# A nanobody against a helical face of a BZIP domain-containing protein

The surface this nanobody covers is helical, with exposed hydrophobic side chains lying among acidic and polar ones. It belongs to a BZIP domain-containing protein from seed plants (Spermatophyta).

Target sequence, possibly a single domain: MMFSRLFGRPKEEANPISTLDKLNETLEMLEKKEKVLQKKIQAEVEKARDFTRAKNKKAAIQCLKRKRLYEVQIEQLGNYQLRIHDQMIMLEGAKATTETVAALRTGS

Starting nanobody: EVQLVESGGGLVQTGDSLRLSCAASGSTSGILVMAWFRQAPGKQRELVARVSRNGDTKYADFAKVRFTISRDTAKQTVYLQMSSLRPEDTAVYYCAVFKGRYPYWGQGTQVTVSS

Backbone model:
Amino acid sequence: MMFSRLFGRPKEEANPISTLDKLNETLEMLEKKEKVLQKKIQAEVEKARDFTRAKNKKAAIQCLKRKRLYEVQIEQLGNYQLRIHDQMIMLEGAKATTETVAALRTGS
Amino acid sequence: EVQLVESGGGLVQTGDSLRLSCAASGSTSGILVMAWFRQAPGKQRELVARVSRNGDTKYADFAKVRFTISRDTAKQTVYLQMSSLRPEDTAVYYCAVFKGRYPYWGQGTQVTVSS
């Protein structure tokens, strides 16, 4: 299954350091979204426990269904994070070349 | 703050195998990707292989058949099993960890393959 491309096609840039900064900003945003989803999962777990203690099995089951939907979203975020890191890995070679050229220009 | 220590390099003959290890220490929570790069004399550093925390792997074309990357998440350690080594595999092999804006690098371990 092909997931939606959240970032579109990134520009090819001559300055990989600027591209790496943008990729890192996106990675930080995805990490923040993951933390929010983790908090929502914990809240559903606590509500499910409360409903179970109150012998309301129907409400407890709904909490666990929402928990699972959040877990699916976390899996999708993990896939996007990996693709971002793969792009950062590719840019390490280009970054080394660009840093060499930039160092020669700024070292003048 | 992540510190990386590679080991397992050495001098071997064509056709031999080596296993490289890299242990991560320090603030290791949140490490998504661990990788091996190599740099031969006079060449740019290049990816060998990387592995995600879920076990997904990718390899450079030269490594696909002869090298295997693996990860022990409990020990925060990444391995590179190299087989059928050739003189062109001679390089310093670097461990890298992707956690934030820039990768953390190890000191490197020398692999030398004699004919």

Numbering is sequential along each chain and follows no antibody scheme. At the start, the binder's three CDR loops and part of its framework gather around target residues Leu82, His85, Asp86 and Ile89. However plausible they look, all structures and binding effects here are computed, not measured. Each design changes the incumbent, the best design so far, and is compared with it.

## R50V

Binder Arg50, in CDR2, lies against target Leu82 and Ile89 and forms a salt bridge with Asp86. What happens with valine?

Result: The change is predicted to impair binding, and no reliable pose emerges. Valine is short and uncharged, so losing the salt bridge is a likely cause.

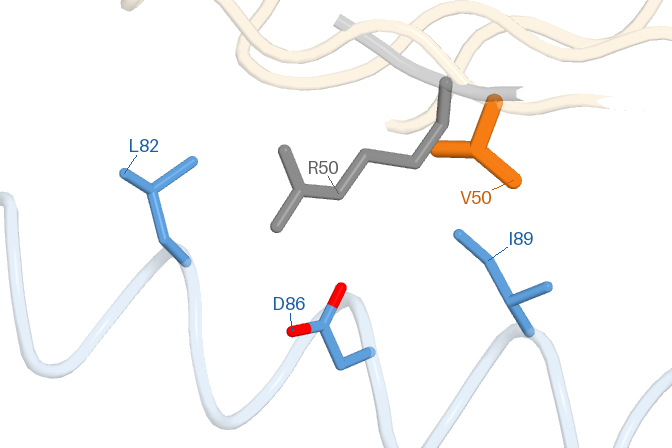
R50V is shown with the old side chain gray, the new one orange, and target Leu82, Asp86 and Ile89 blue. Here and below, any dashes link polar atoms that lie close in one sampled model; the description keeps to bonds found in a majority of the models.

## F98I

In CDR3, binder Phe98 rests on target His85 and Ile89. Can isoleucine take its place?

Result: This design is inferior by the score and cannot be placed with confidence. The starting interface may depend on the broad aromatic ring.

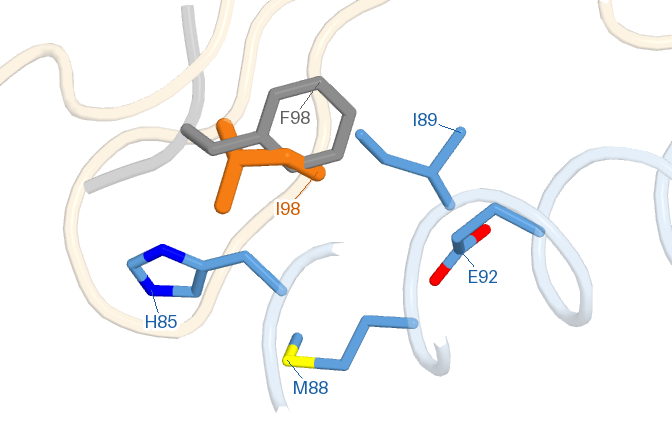
F98I appears beside target His85, Met88, Ile89 and Glu92.

## K58D

Binder Lys58, in CDR2, only grazes target Asp86. What does reversing its charge do?

Result: Aspartate is predicted to impair binding, leaving the pose uncertain. Repulsion from target Asp86 is plausible, since charges interact even without close packing.

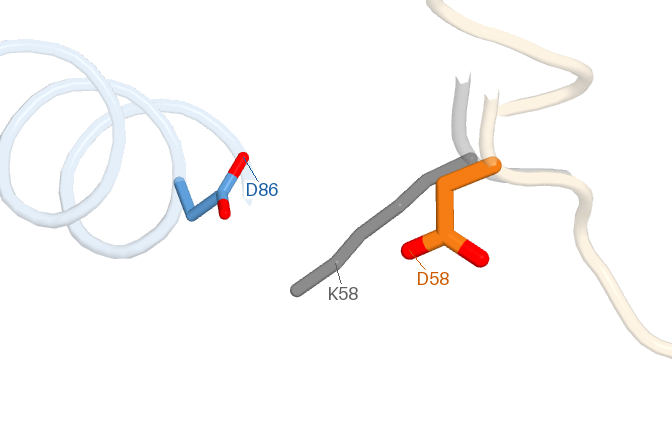
K58D is drawn with target Asp86.

## P103R

Binder Pro103, in CDR3, sits against target Glu92. How does arginine compare?

Result: Arginine is predicted to improve binding, and this design becomes the incumbent. Arg103 keeps the contact and adds a salt bridge to Glu92, the probable source of the gain. Binder Gly100 also gains a backbone hydrogen bond to target His85, and binder Arg101 settles against target Leu27 and Glu28, although some packing on target His85 and Ile89 is lost.

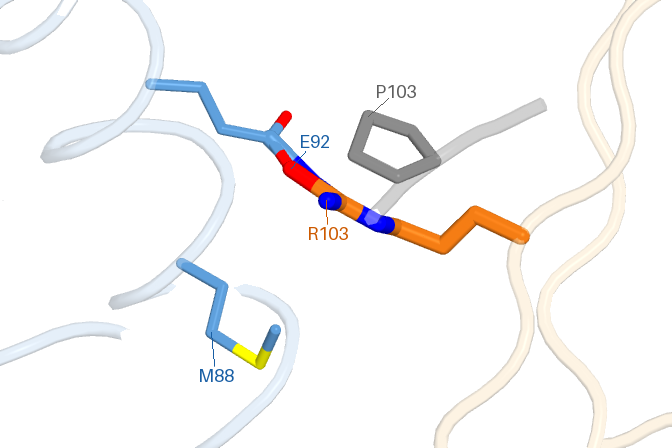
P103R is shown with target Met88 and Glu92.

## F98N

Binder Phe98 still covers target His85 and Ile89. What follows from a small, polar asparagine?

Result: The design is inferior by the score. Asn98 touches and hydrogen-bonds to His85 but leaves Ile89, suggesting that the polar bond does not repay the lost hydrophobic bulk.

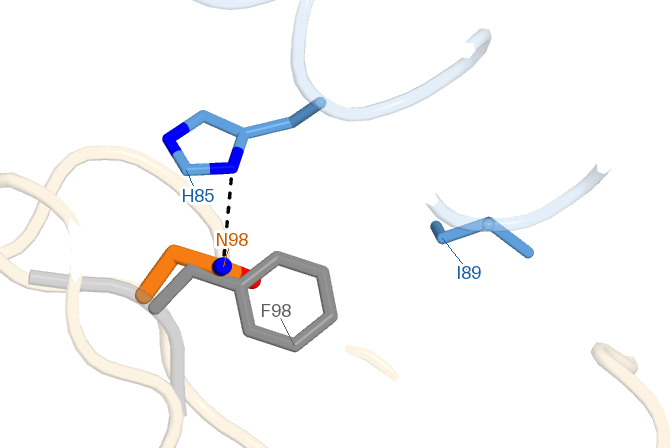
F98N appears with target His85 and Ile89.

## S52T

Binder Ser52, in CDR2, touches target Leu82. What does threonine's extra methyl group do?

Result: It is predicted to impair binding. The site may be too tight for a branched side chain, but there is no dependable pose to check.

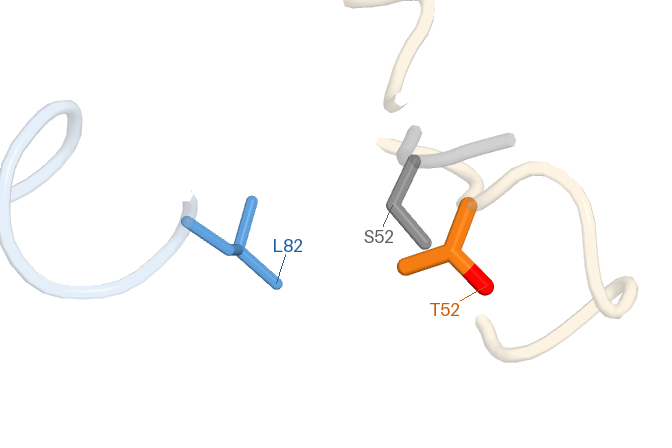
S52T is drawn beside target Leu82.

## G100T

Binder Gly100, in CDR3, hydrogen-bonds through its backbone to target His85. How does threonine fare?

Result: By the score, threonine is inferior. It keeps the bond and touches target Glu31, while binder Arg101 trades target Leu27 for Asn24, and binder Leu32 and Val33 return to His85. Branching near the backbone may push the loop into a less favorable arrangement.

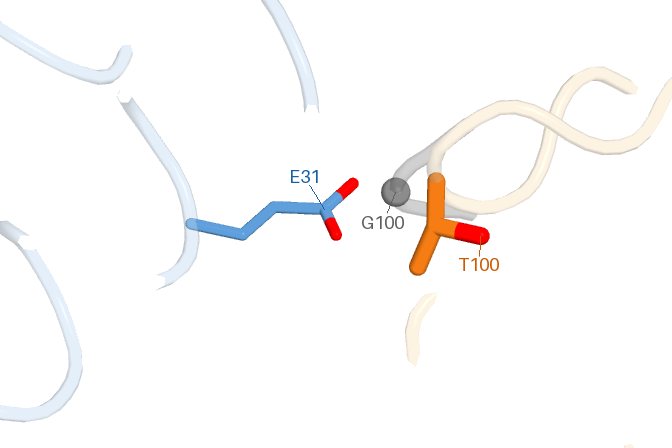
G100T is shown with target Glu31.

## R103N

Binder Arg103 lies against target Glu92 and pairs with its charge. Can neutral asparagine serve?

Result: The change is predicted to impair binding. The pose shifts, Asn103 offers Glu92 only a hydrogen bond, and binder Arg101 loses target Leu27. Together with the proline comparison, this suggests that charge and reach matter here.

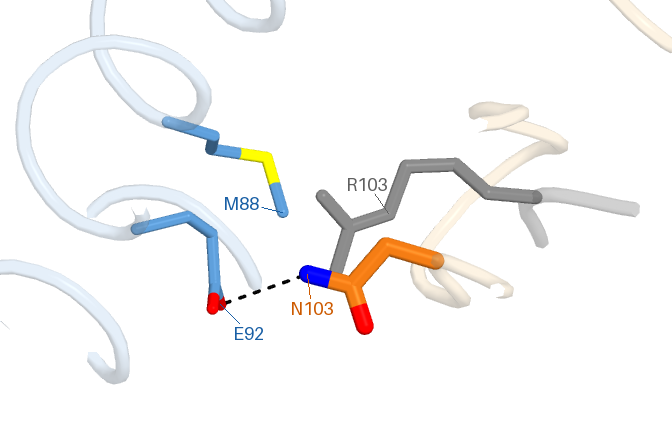
R103N appears beside target Met88 and Glu92.

## R101Y

Binder Arg101, in CDR3, contacts target Leu27 and Glu28, forming a salt bridge with the latter. What does tyrosine do?

Result: Tyrosine is inferior by the score. It rests on target Asn24 and Glu28 without a salt bridge, so the missing charge is the likely cost.

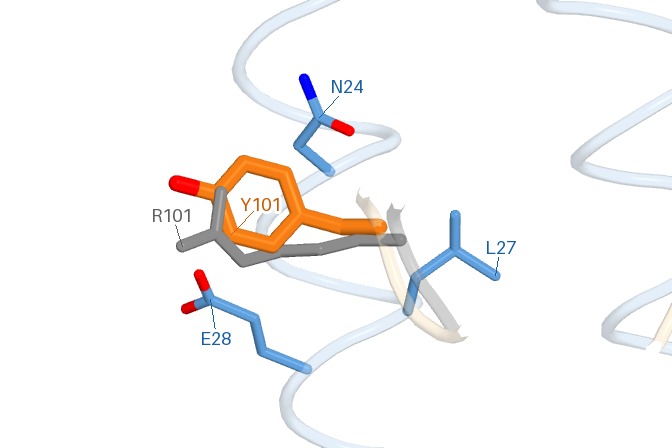
R101Y is drawn with target Asn24, Leu27 and Glu28.

## F98I on the P103R background

Binder Phe98 contacts target His85 and Ile89, as it did at the start. How does isoleucine fare with binder Arg103 present?

Result: The designs are about level by the score, and the incumbent keeps Phe98. In a shifted pose, Ile98 holds His85 but loses Ile89. New contacts, including a hydrogen bond from binder Arg103 to target His85, may compensate. The same change can thus fare differently on different backgrounds.

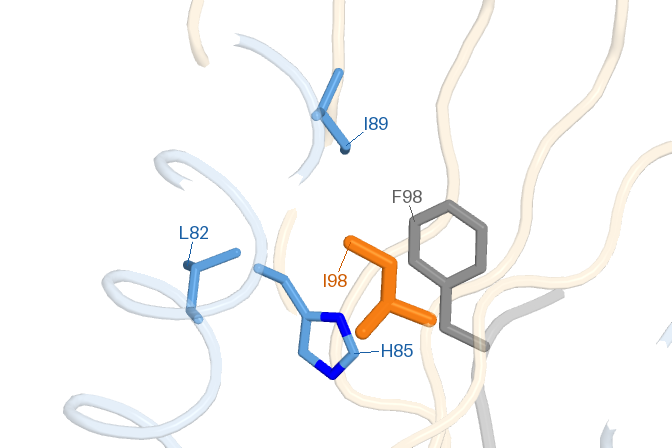
F98I is shown with target Leu82, His85 and Ile89.

## F98L

Leucine is an isomer of isoleucine. Can it replace binder Phe98 against target His85 and Ile89?

Result: Leucine is predicted to impair binding and yields no trustworthy pose. Shape apparently matters here as well as hydrophobicity.

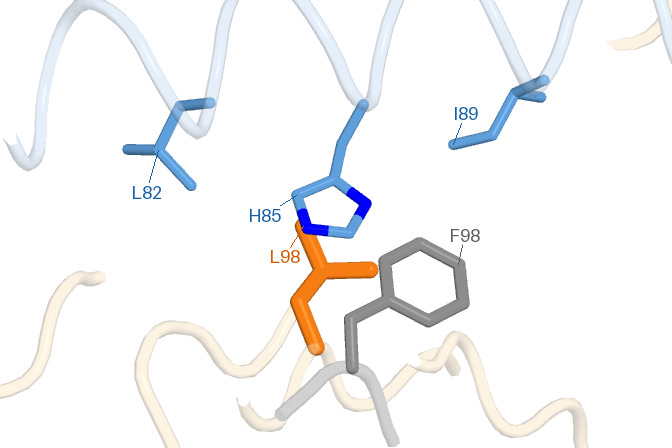
F98L appears with target Leu82, His85 and Ile89.

## V33M

Binder Val33, in CDR1, scarcely reaches target Leu82. What happens with the longer methionine?

Result: This design is far superior by the score and becomes the incumbent. Met33 lies against target Leu82 and His85, probably filling space that valine leaves open. CDR2 gains too: binder Arg53 hydrogen-bonds to target Asn79, and binder Lys58 closes in on target Asp86.

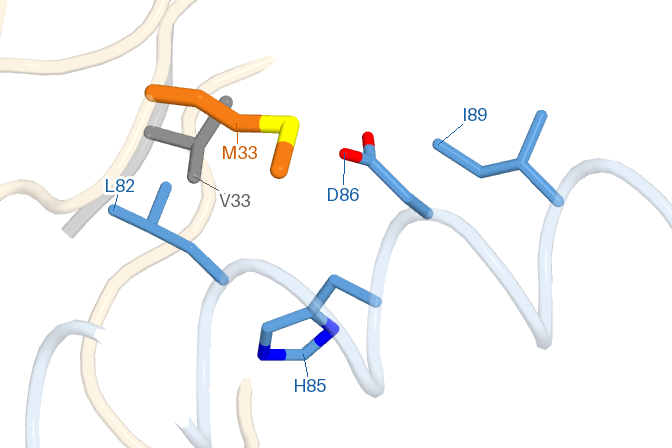
V33M is drawn with target Leu82, His85, Asp86 and Ile89.

## G100S

Binder Gly100 still makes its backbone hydrogen bond to target His85. How does serine compare?

Result: Serine is predicted to improve binding and joins the incumbent. The backbone bond remains, and binder Tyr102 now touches and hydrogen-bonds to target Glu31. A small side chain may steady the loop without threonine's bulk, although threonine's result comes from a background lacking V33M.

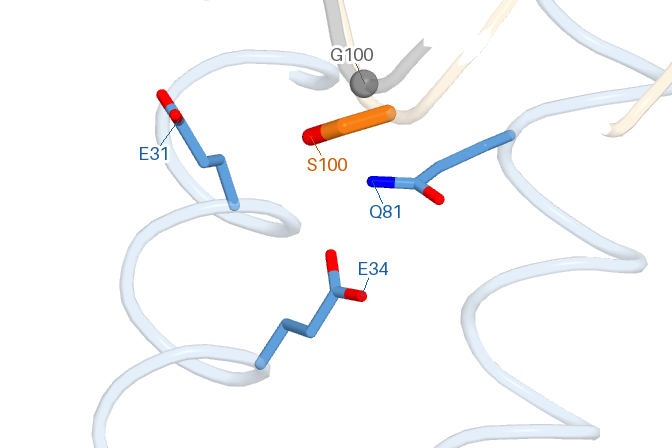
G100S is shown with target Glu31, Glu34 and Gln81.

## R101K

Binder Arg101 now lies across target Leu27, Glu28 and Glu31, with salt bridges to both glutamates. What does lysine do?

Result: Predicted binding is essentially unchanged, and Arg101 stays. Lysine keeps the packing and the bridge to Glu31, though not the bridge to Glu28. A long, positive side chain seems to suffice.

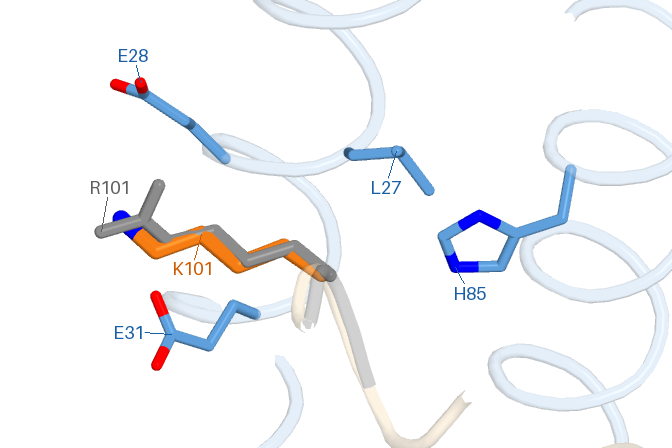
R101K appears with target Leu27, Glu28, Glu31 and His85.

## R101H

Can histidine stand in for binder Arg101 against target Leu27, Glu28 and Glu31?

Result: Histidine is inferior by the score. It touches Leu27 and Glu28 and hydrogen-bonds to Glu31, but the salt bridges disappear and binder Tyr102 loses its hold on Glu31. Being shorter and mostly neutral, it probably suits this acidic patch less well.

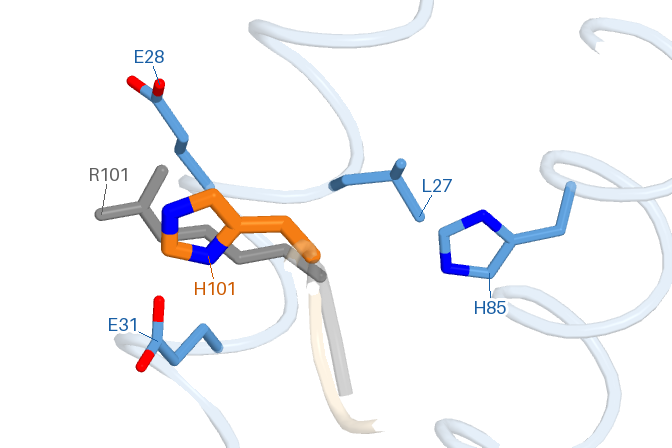
R101H is drawn with target Leu27, Glu28, Glu31 and His85.

## L32I

Binder Leu32, in CDR1, rests on target Gly78, Gln81 and Leu82. Does moving its branch point, as in isoleucine, matter?

Result: The score is about the same, so Leu32 stays. Ile32 keeps Gln81 and Leu82 but loses Gly78. Binder Met33 also leaves target His85, and binder Arg53 loses its bond to target Asn79. The contacts do not explain why these losses cost so little.

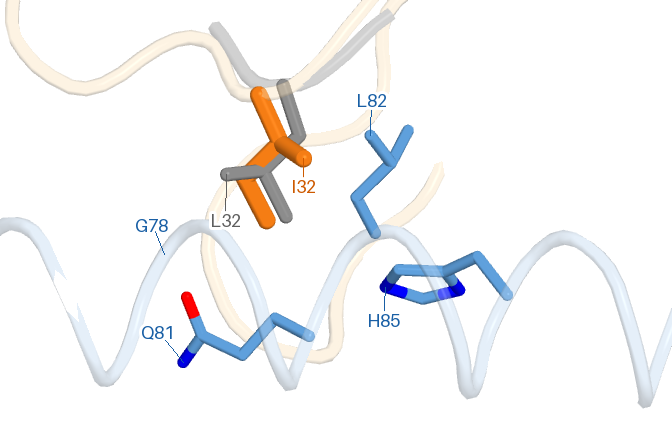
L32I is shown with target Gly78, Gln81, Leu82 and His85.

## V33M + G100S + P103R

The best design carries V33M + G100S + P103R. It is far superior to the start by the score, and its interface is predicted with confidence.

Final nanobody: EVQLVESGGGLVQTGDSLRLSCAASGSTSGILMMAWFRQAPGKQRELVARVSRNGDTKYADFAKVRFTISRDTAKQTVYLQMSSLRPEDTAVYYCAVFKSRYRYWGQGTQVTVSS

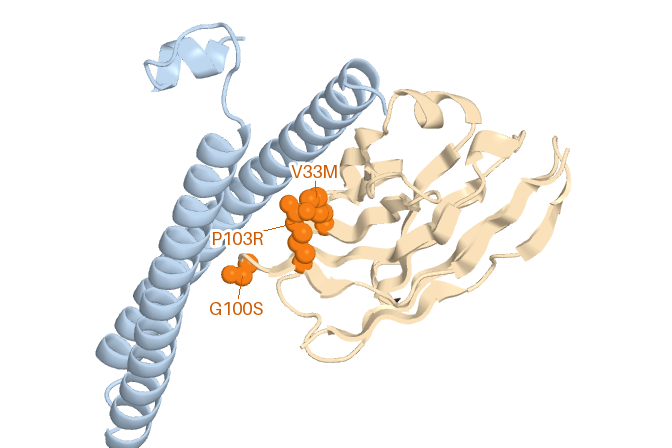
The whole final complex shows the target in pale blue, the binder in pale orange, and the side chains of V33M + G100S + P103R as orange spheres.

## What this target wants from a binder

The predictions favor hydrophobic cover over target Leu82, His85 and Ile89. On the binder, that means a long methionine at 33, leucine or isoleucine at 32, and phenylalanine as the most dependable choice at 98. Framework Phe37 and Leu47, both untested, also cover target Ile89.

Around this core, the predictions favor long, positive binder side chains facing the target's acids: Arg50 and Lys58 at Asp86, Arg103 at Glu92, and arginine or lysine at 101 near Glu28 and Glu31. Small serines suit binder positions 52 and 100.

They disfavor removing or reversing those positive charges, placing threonine at 52 or 100, and replacing Phe98 with leucine or asparagine.